The target was D-aminoacyl-tRNA deacylase from Chloroflexota, an enzyme that removes D-amino acids from mischarged tRNAs. Its site was a largely helical surface, extending into loops and a strand, with nonpolar side chains set among charged ones.

Target sequence: MKALIQRVSQASVSVNKDIVGAIDQGLLVFLGISQNDTDKECEKIVRKILNLRVFPGPKGNFCESIIEINGSLLIVSQFTLYGDTSKGTRPGFSKAGDPEKANELYKKSIELFKQTGIKTETGKFGEHMDVNLNNDGPVTLILDTDI

The binder was an antibody Fv, numbered here sequentially along each chain.

Starting design: VH: QVQLPESGPRLVKPSETLSLTCSVSGESGSVFSSLQTWIRQHPGKGLEWIGNIFLDILIRYSPSLKTRLTISIDTSKNQFYLRLNSATAADTAVYYCARELSYYDDSGDSYQRIAVWGQGTTVTVSS VL: DIVMTQSPLSLPVTPGEPASISCRSSQSLMYSSGNDLLDWYLQKPGQSPQLLIYLASNRASGVPDRFSGSGSGTYFTLKISRVEAEDVGVYYCMQGLQFPHTFGQGTKVEIK

The predicted pose of the binder on its target:
């Protein structure tokens, strides 16, 4: 399972010009699910994101977690994180999970976030989404449960 | 019904570590389904939320206790634990383990509330 | 931290009469969906606290309908329409909007 994470001062997702999820200060998370992922990868990625120290604090620029700042999460499904361009300029997606499995594990990951009590906003799985954000830094990280 | 018995020493010497165990049992009693929570009640004072734990995913500590506090969980034993280092007389209290349940509204927003409380155990830190 | 302030701190009552307890928060407890994240607990003598009211106005399972909660934003009220002897104890409000969750000081309800 892969996540591309951006520190934001605000972010939102729109579908057909309607906002379906929005946050102020926090993390925008693009979540990609592979064909080999299970519930264990959901638990691992959720744990890594919640404990990631990318907010400024007394000890420096990368000191506090999203929990410590009472921040919010915006979780967006992004199968294109498994795009393979090694064989040409047109990406292949053979490592991405099928849509049904990807939706199931995406929903599982959302449930885990919400059960912790962190404010969690979402996009709409499988829809064309317009994502707006202010990357505060910038700060962008890639997490991968396979390494 | 869910049951949350607390266990551990009732008397702790100053500067020593206060250690408590919460055993979760009963129908629908599982550490996998909720936030496992510690709350204390001081003599002649009110209730204080200490912290919670969700599996091995997330631990929260009260800011006032964070530097001395450790909360942990053993999912195989269906138990969670409190350790409070460098105990002082101010740590004398009734200690409750509790279950915070998640509730969801029609908008998908989640809320937590303390739905189940243990019986409580009195811990005295004698100076 | 959100400061919760209860009034009164002591409430002597006569059985059969109404009782009212107020709770004030240092900031609004209204969440994005419009719910107020304010819960009420009762601790009867020698017992653990028990949930009475959640989201400002909803009775928990098994709570008699003589208990009612109201209010929004920063000011909330718990009412007992007719106090019974079993209603004695300490009543606490709690905010669930932020961690750490914080409680009011408690209101001790006792029979005159």

All structures and binding outcomes described here were computed, and none was measured.

At the outset, heavy-chain CDR-H2 lay against the target's Arg47, Asn51, Ile67, Leu112, Gln115 and Thr116, while CDR-H3 ran past Lys114 and Glu121. Each candidate was made from the best design so far, the working design, and compared with it.

## Candidate 1: heavy-chain Asp109His

The verdict on Asp109His was improved predicted binding. In CDR-H3, the aspartate had placed a negative charge near the target's Glu121. Histidine hydrogen-bonded to that glutamate instead, and heavy-chain Ser110 gained a hydrogen bond to the target's Lys114 backbone. Exchanging repulsion for attraction probably explained the gain. This became the working design.

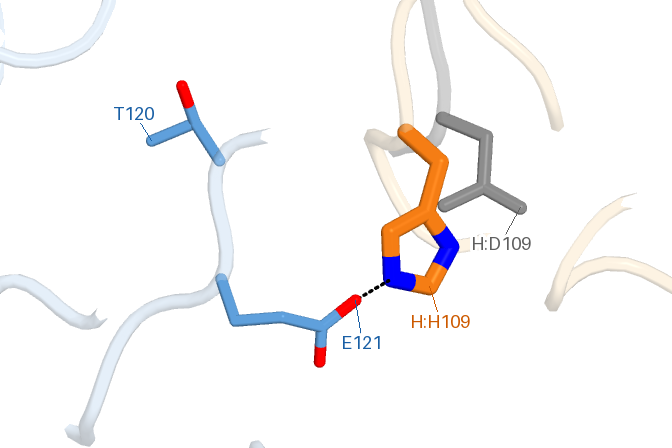
Heavy-chain Asp109His near the target's Thr120 and Glu121, with the old side chain gray, the new one orange and target residues blue. Throughout, dashed lines are the polar contacts of just the one model drawn; the text counts only contacts that most of the models share.

## Candidate 2: heavy-chain Arg60Ser

With Arg60Ser, the binder was predicted to hold the target far less firmly. The CDR-H2 arginine had rested against the target's Ile67 and hydrogen-bonded to the Thr116 backbone, combining a long aliphatic stem with a polar tip. Serine was probably too short for either role, although the complex could not be modelled reliably. Arginine stayed.

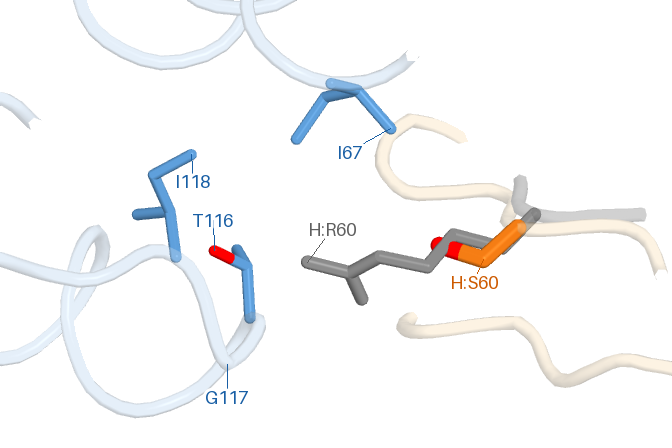
Heavy-chain Arg60Ser laid onto the earlier design's pose, with the target's Ile67, Thr116, Gly117 and Ile118.

## Candidate 3: heavy-chain Arg60Thr

Arg60Thr was expected to make the binder far less potent at binding. Again, no dependable binding arrangement emerged. Threonine offered a methyl group as well as a hydroxyl, but presumably it too lacked the reach to span the target's Ile67 and Thr116. The mutation was dropped.

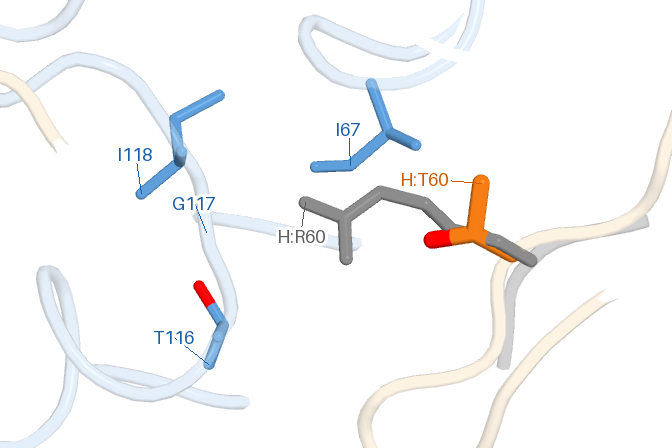
Heavy-chain Arg60Thr placed on the earlier design's pose, beside the target's Ile67, Thr116, Gly117 and Ile118.

## Candidate 4: light-chain Gly96Ala

With Gly96Ala, the modelled binder bound about as before. Neither residue at this CDR-L3 position made lasting contact with the target, so the added methyl group apparently had nothing to engage. Glycine was retained.

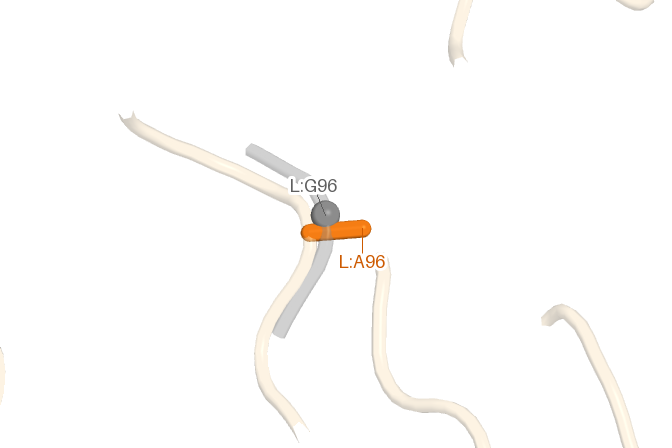
Light-chain Gly96Ala, with no target residue close enough to be drawn.

## Candidate 5: heavy-chain Leu55Arg/Ser110Gly

For Leu55Arg/Ser110Gly, the prediction was better binding. In CDR-H2, the leucine had made no consistent target contact, whereas arginine formed a salt bridge with the target's Glu43. In CDR-H3, glycine gave up the serine's packing and hydrogen bond with the target's Lys114, and heavy-chain Gln112 also lost its bond to that residue's backbone.

The new charge pair plausibly outweighed these losses, but neither mutation was tested alone. Both joined Asp109His in the working design.

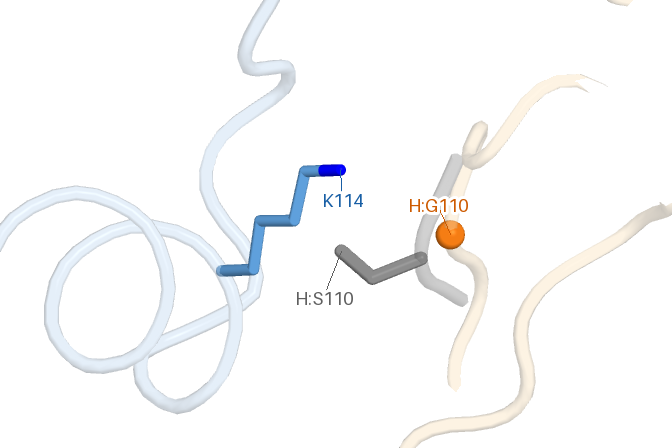
Heavy-chain Ser110Gly beside the target's Lys114.

## Candidate 6: heavy-chain Ser102His

With Ser102His, the computed hold on the target weakened. The CDR-H3 serine had only grazed the target's Lys114 and Gln115; histidine pressed against Lys114 and hydrogen-bonded to its backbone. However, heavy-chain Gly108 lost its hydrogen bond to Lys114, and heavy-chain Leu58 lost contact with the target's Leu50. The larger ring may have gained its contacts by disturbing the fit elsewhere. Serine stayed.

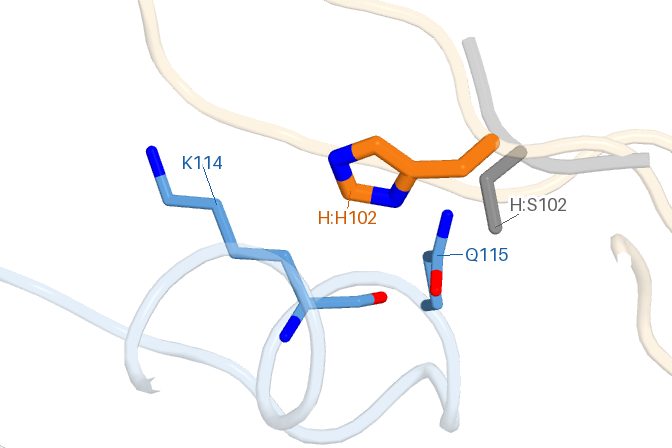
Heavy-chain Ser102His with the target's Lys114 and Gln115.

## Candidate 7: heavy-chain Ser102His/Gln112Asn

Ser102His/Gln112Asn lowered the expected binding potency. Histidine again bonded to the target's Lys114 backbone, and lay against both Lys114 and Gln115. Also in CDR-H3, the shorter asparagine merely brushed the target's Gly117, where glutamine had nestled.

Heavy-chain Gly108 and His109 lost their hydrogen bonds to the target's Lys114 and Glu121, respectively, and light-chain Tyr31 parted from the target's Lys119. Shortening residue 112 thus failed to compensate for the histidine, and both mutations were discarded.

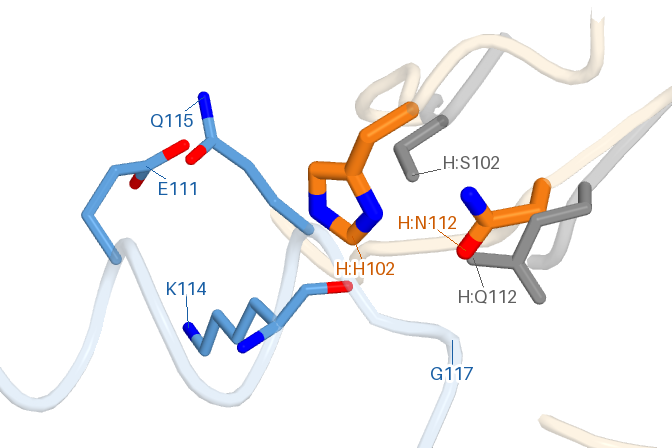
Heavy-chain Ser102His/Gln112Asn with the target's Glu111, Lys114, Gln115 and Gly117.

## Candidate 8: light-chain Tyr31Phe/Ser32Glu

With Tyr31Phe/Ser32Glu, the binder was predicted to bind less avidly. In CDR-L1, phenylalanine preserved the tyrosine's contact with the target's Lys119. Glutamate, however, put a negative charge near the target's Glu121, which serine had scarcely reached. Heavy-chain Ser102 and Tyr104 gained hydrogen bonds to the target's Lys114 backbone, to no net benefit. Repulsion was the likeliest cause, although loss of the tyrosine hydroxyl could have contributed. Neither mutation was kept.

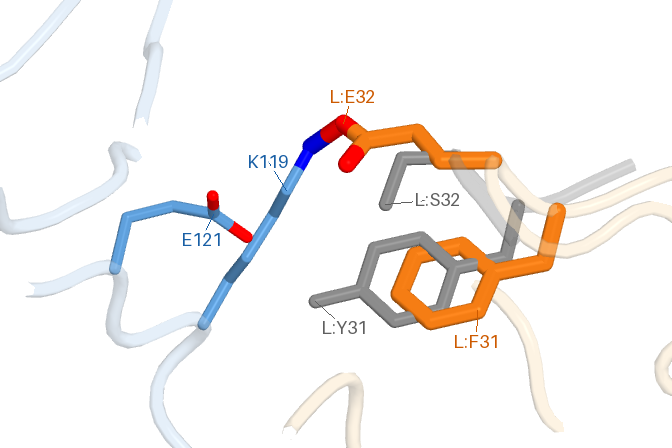
Light-chain Tyr31Phe/Ser32Glu near the target's Lys119 and Glu121.

## Candidate 9: heavy-chain Leu58Ile/Tyr104Lys

On balance, Leu58Ile/Tyr104Lys left predicted binding essentially unaffected. In CDR-H2, isoleucine met the target's Leu50, Ile67 and Thr116 as leucine had, consistent with their similar size and hydrophobicity. In CDR-H3, lysine replaced the tyrosine's packing against the target's Lys114 with a nearby like charge. Heavy-chain Ser102 gained a hydrogen bond to Lys114, while heavy-chain Gly108 lost its own.

Flexible lysines may have avoided each other, or opposing effects may have cancelled. The working design stood.

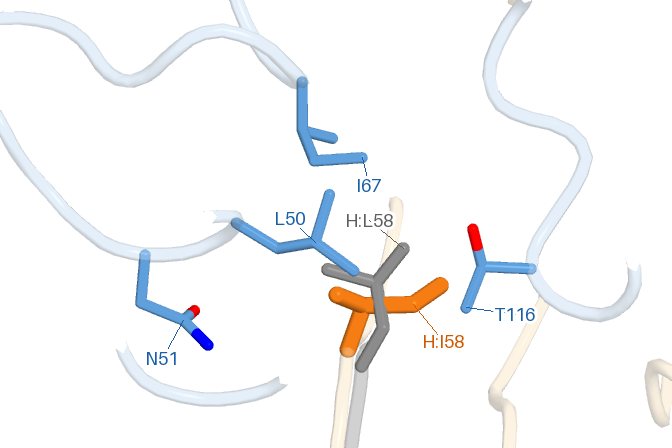
Heavy-chain Leu58Ile with the target's Leu50, Asn51, Ile67 and Thr116.

## Candidate 10: light-chain Phe99Tyr

With Phe99Tyr, the modelled binder held the target about as firmly. Both aromatic residues at this CDR-L3 position lay against the target's Gly117 and hydrogen-bonded to Asn70 through their own backbone. Neither interaction called for the extra hydroxyl, which probably explained the tie. Phenylalanine remained.

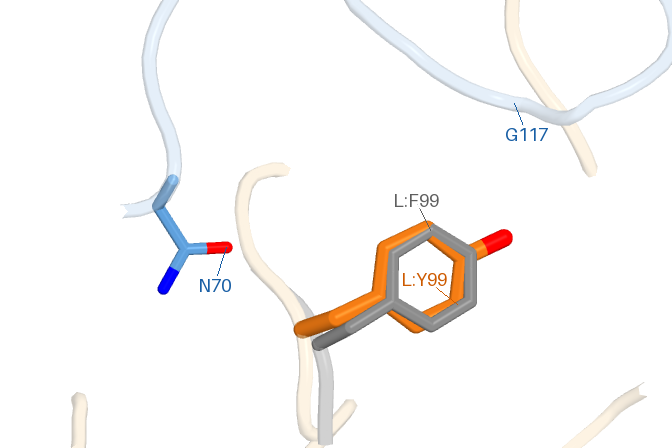
Light-chain Phe99Tyr beside the target's Asn70 and Gly117.

## Candidate 11: heavy-chain Leu35Pro and light-chain Ser32Gly

The Leu35Pro/Ser32Gly binder was expected to be about equally potent at binding. In CDR-H1, proline gave up the leucine's contact with the target's Thr116 and only skimmed Gln115. In CDR-L1, glycine lost the serine's faint contact with the target's Glu121. Light-chain Gln98 also left the target's Asn70. These contacts seemed to contribute little, though compensation between the mutations could not be excluded. Neither was carried forward.

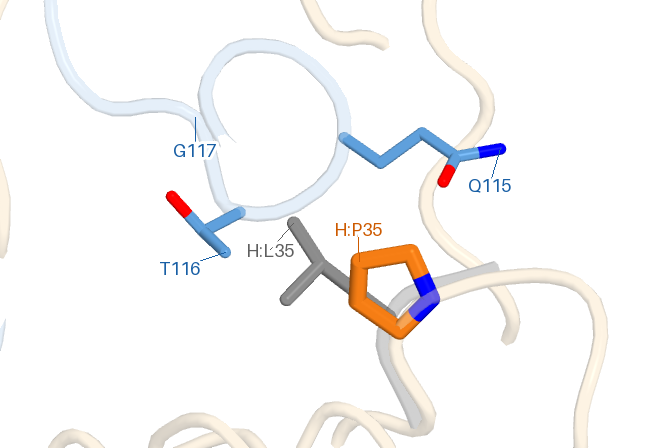
Heavy-chain Leu35Pro with the target's Gln115, Thr116 and Gly117.

## Candidate 12: heavy-chain Leu58Phe

With Leu58Phe, the binder was predicted to bind far less avidly. Phenylalanine kept the leucine's contacts with the target's Ile67 and Thr116 but lost Leu50, and light-chain Gln98 again left the target's Asn70. Heavy-chain Lys66 gained a salt bridge to the target's Glu64, and heavy-chain Gln112 a hydrogen bond to the target's Gln115 backbone, without making up the difference. The broad, rigid ring probably fitted poorly where branched aliphatic side chains had sat well. Leucine stayed.

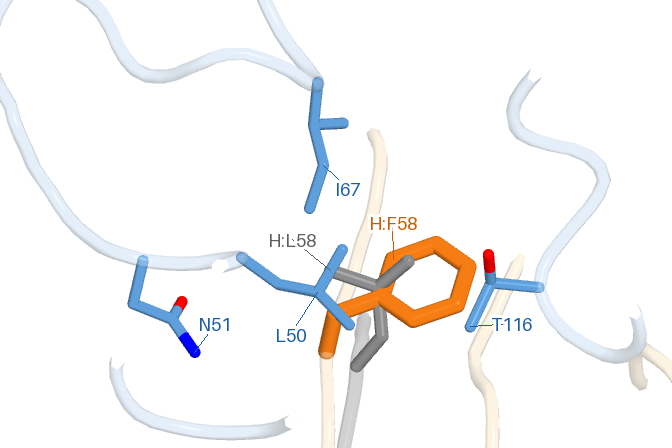
Heavy-chain Leu58Phe among the target's Leu50, Asn51, Ile67 and Thr116.

## Candidate 13: heavy-chain Leu58Pro

The outcome for Leu58Pro was much poorer predicted binding. Proline retained only a glancing contact with the target's Ile67, and the binder shifted position. Heavy-chain Asp56, Ile57 and Arg60 lost their hydrogen bonds to the target's Arg47, Asn51 and Thr116, respectively.

In the new arrangement, heavy-chain Ile57 met the target's Leu50, heavy-chain Ile59 met Thr116, and heavy-chain Arg60 bonded to Asn70, but these were evidently poor substitutes. Proline probably both underfilled the hydrophobic patch and distorted CDR-H2. It was rejected.

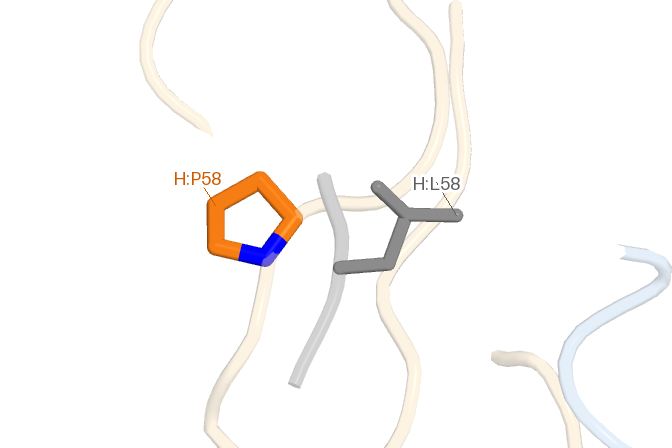
Heavy-chain Leu58Pro, with the old binder laid onto the new pose and no target residue close enough to be drawn.

## Candidate 14: heavy-chain Ser33Asp

With Ser33Asp, the computed hold on the target was about the same. Serine and aspartate at this CDR-H1 position both made only marginal contact with the target's Gln115, and the added charge apparently found no partner. Serine was retained.

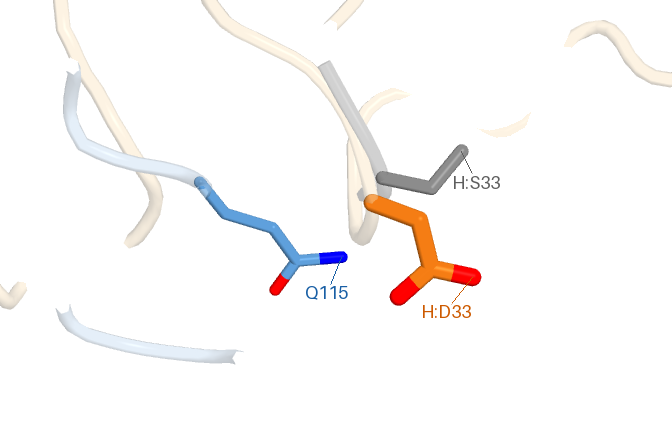
Heavy-chain Ser33Asp near the target's Gln115.

## The final design

The best design overall was candidate 5, carrying heavy-chain Asp109His/Leu55Arg/Ser110Gly. Its interface was modelled with confidence, and its predicted binding was far better than that of the starting design.

Final design: VH: QVQLPESGPRLVKPSETLSLTCSVSGESGSVFSSLQTWIRQHPGKGLEWIGNIFRDILIRYSPSLKTRLTISIDTSKNQFYLRLNSATAADTAVYYCARELSYYDDSGHGYQRIAVWGQGTTVTVSS VL: DIVMTQSPLSLPVTPGEPASISCRSSQSLMYSSGNDLLDWYLQKPGQSPQLLIYLASNRASGVPDRFSGSGSGTYFTLKISRVEAEDVGVYYCMQGLQFPHTFGQGTKVEIK

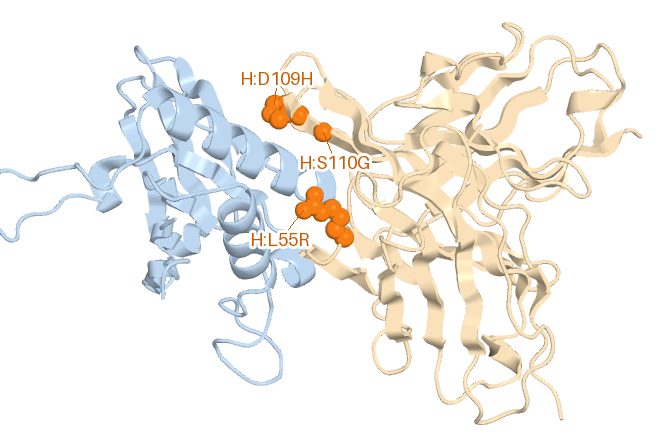
The whole final complex, with the target pale blue, the binder pale orange and side chains that differ from the start shown as orange spheres.

## What the predictions favored

The predictions favored an interface anchored by heavy-chain CDR-H2. Position 58 called for a branched aliphatic side chain, leucine or apparently isoleucine, against the target's Leu50, Ile67 and Thr116. Position 60 called for arginine's reach to Ile67 and the Thr116 backbone. Heavy-chain Phe54, never varied, covered the target's Leu112, Gln115 and Thr116.

Around this core, the models preferred partners for the target's glutamates: a hydrogen-bonding histidine at heavy-chain 109 for Glu121, and probably arginine at heavy-chain 55 for Glu43. Either phenylalanine or tyrosine served at light-chain 99, against the target's Gly117.

The predictions argued against short polar residues at heavy-chain 60, phenylalanine or proline at heavy-chain 58, histidine at heavy-chain 102, and probably acidic side chains near the target's Glu121. Extra hydrogen bonds to the target's Lys114 backbone were no assurance of better predicted binding, especially when established contacts were lost along the way.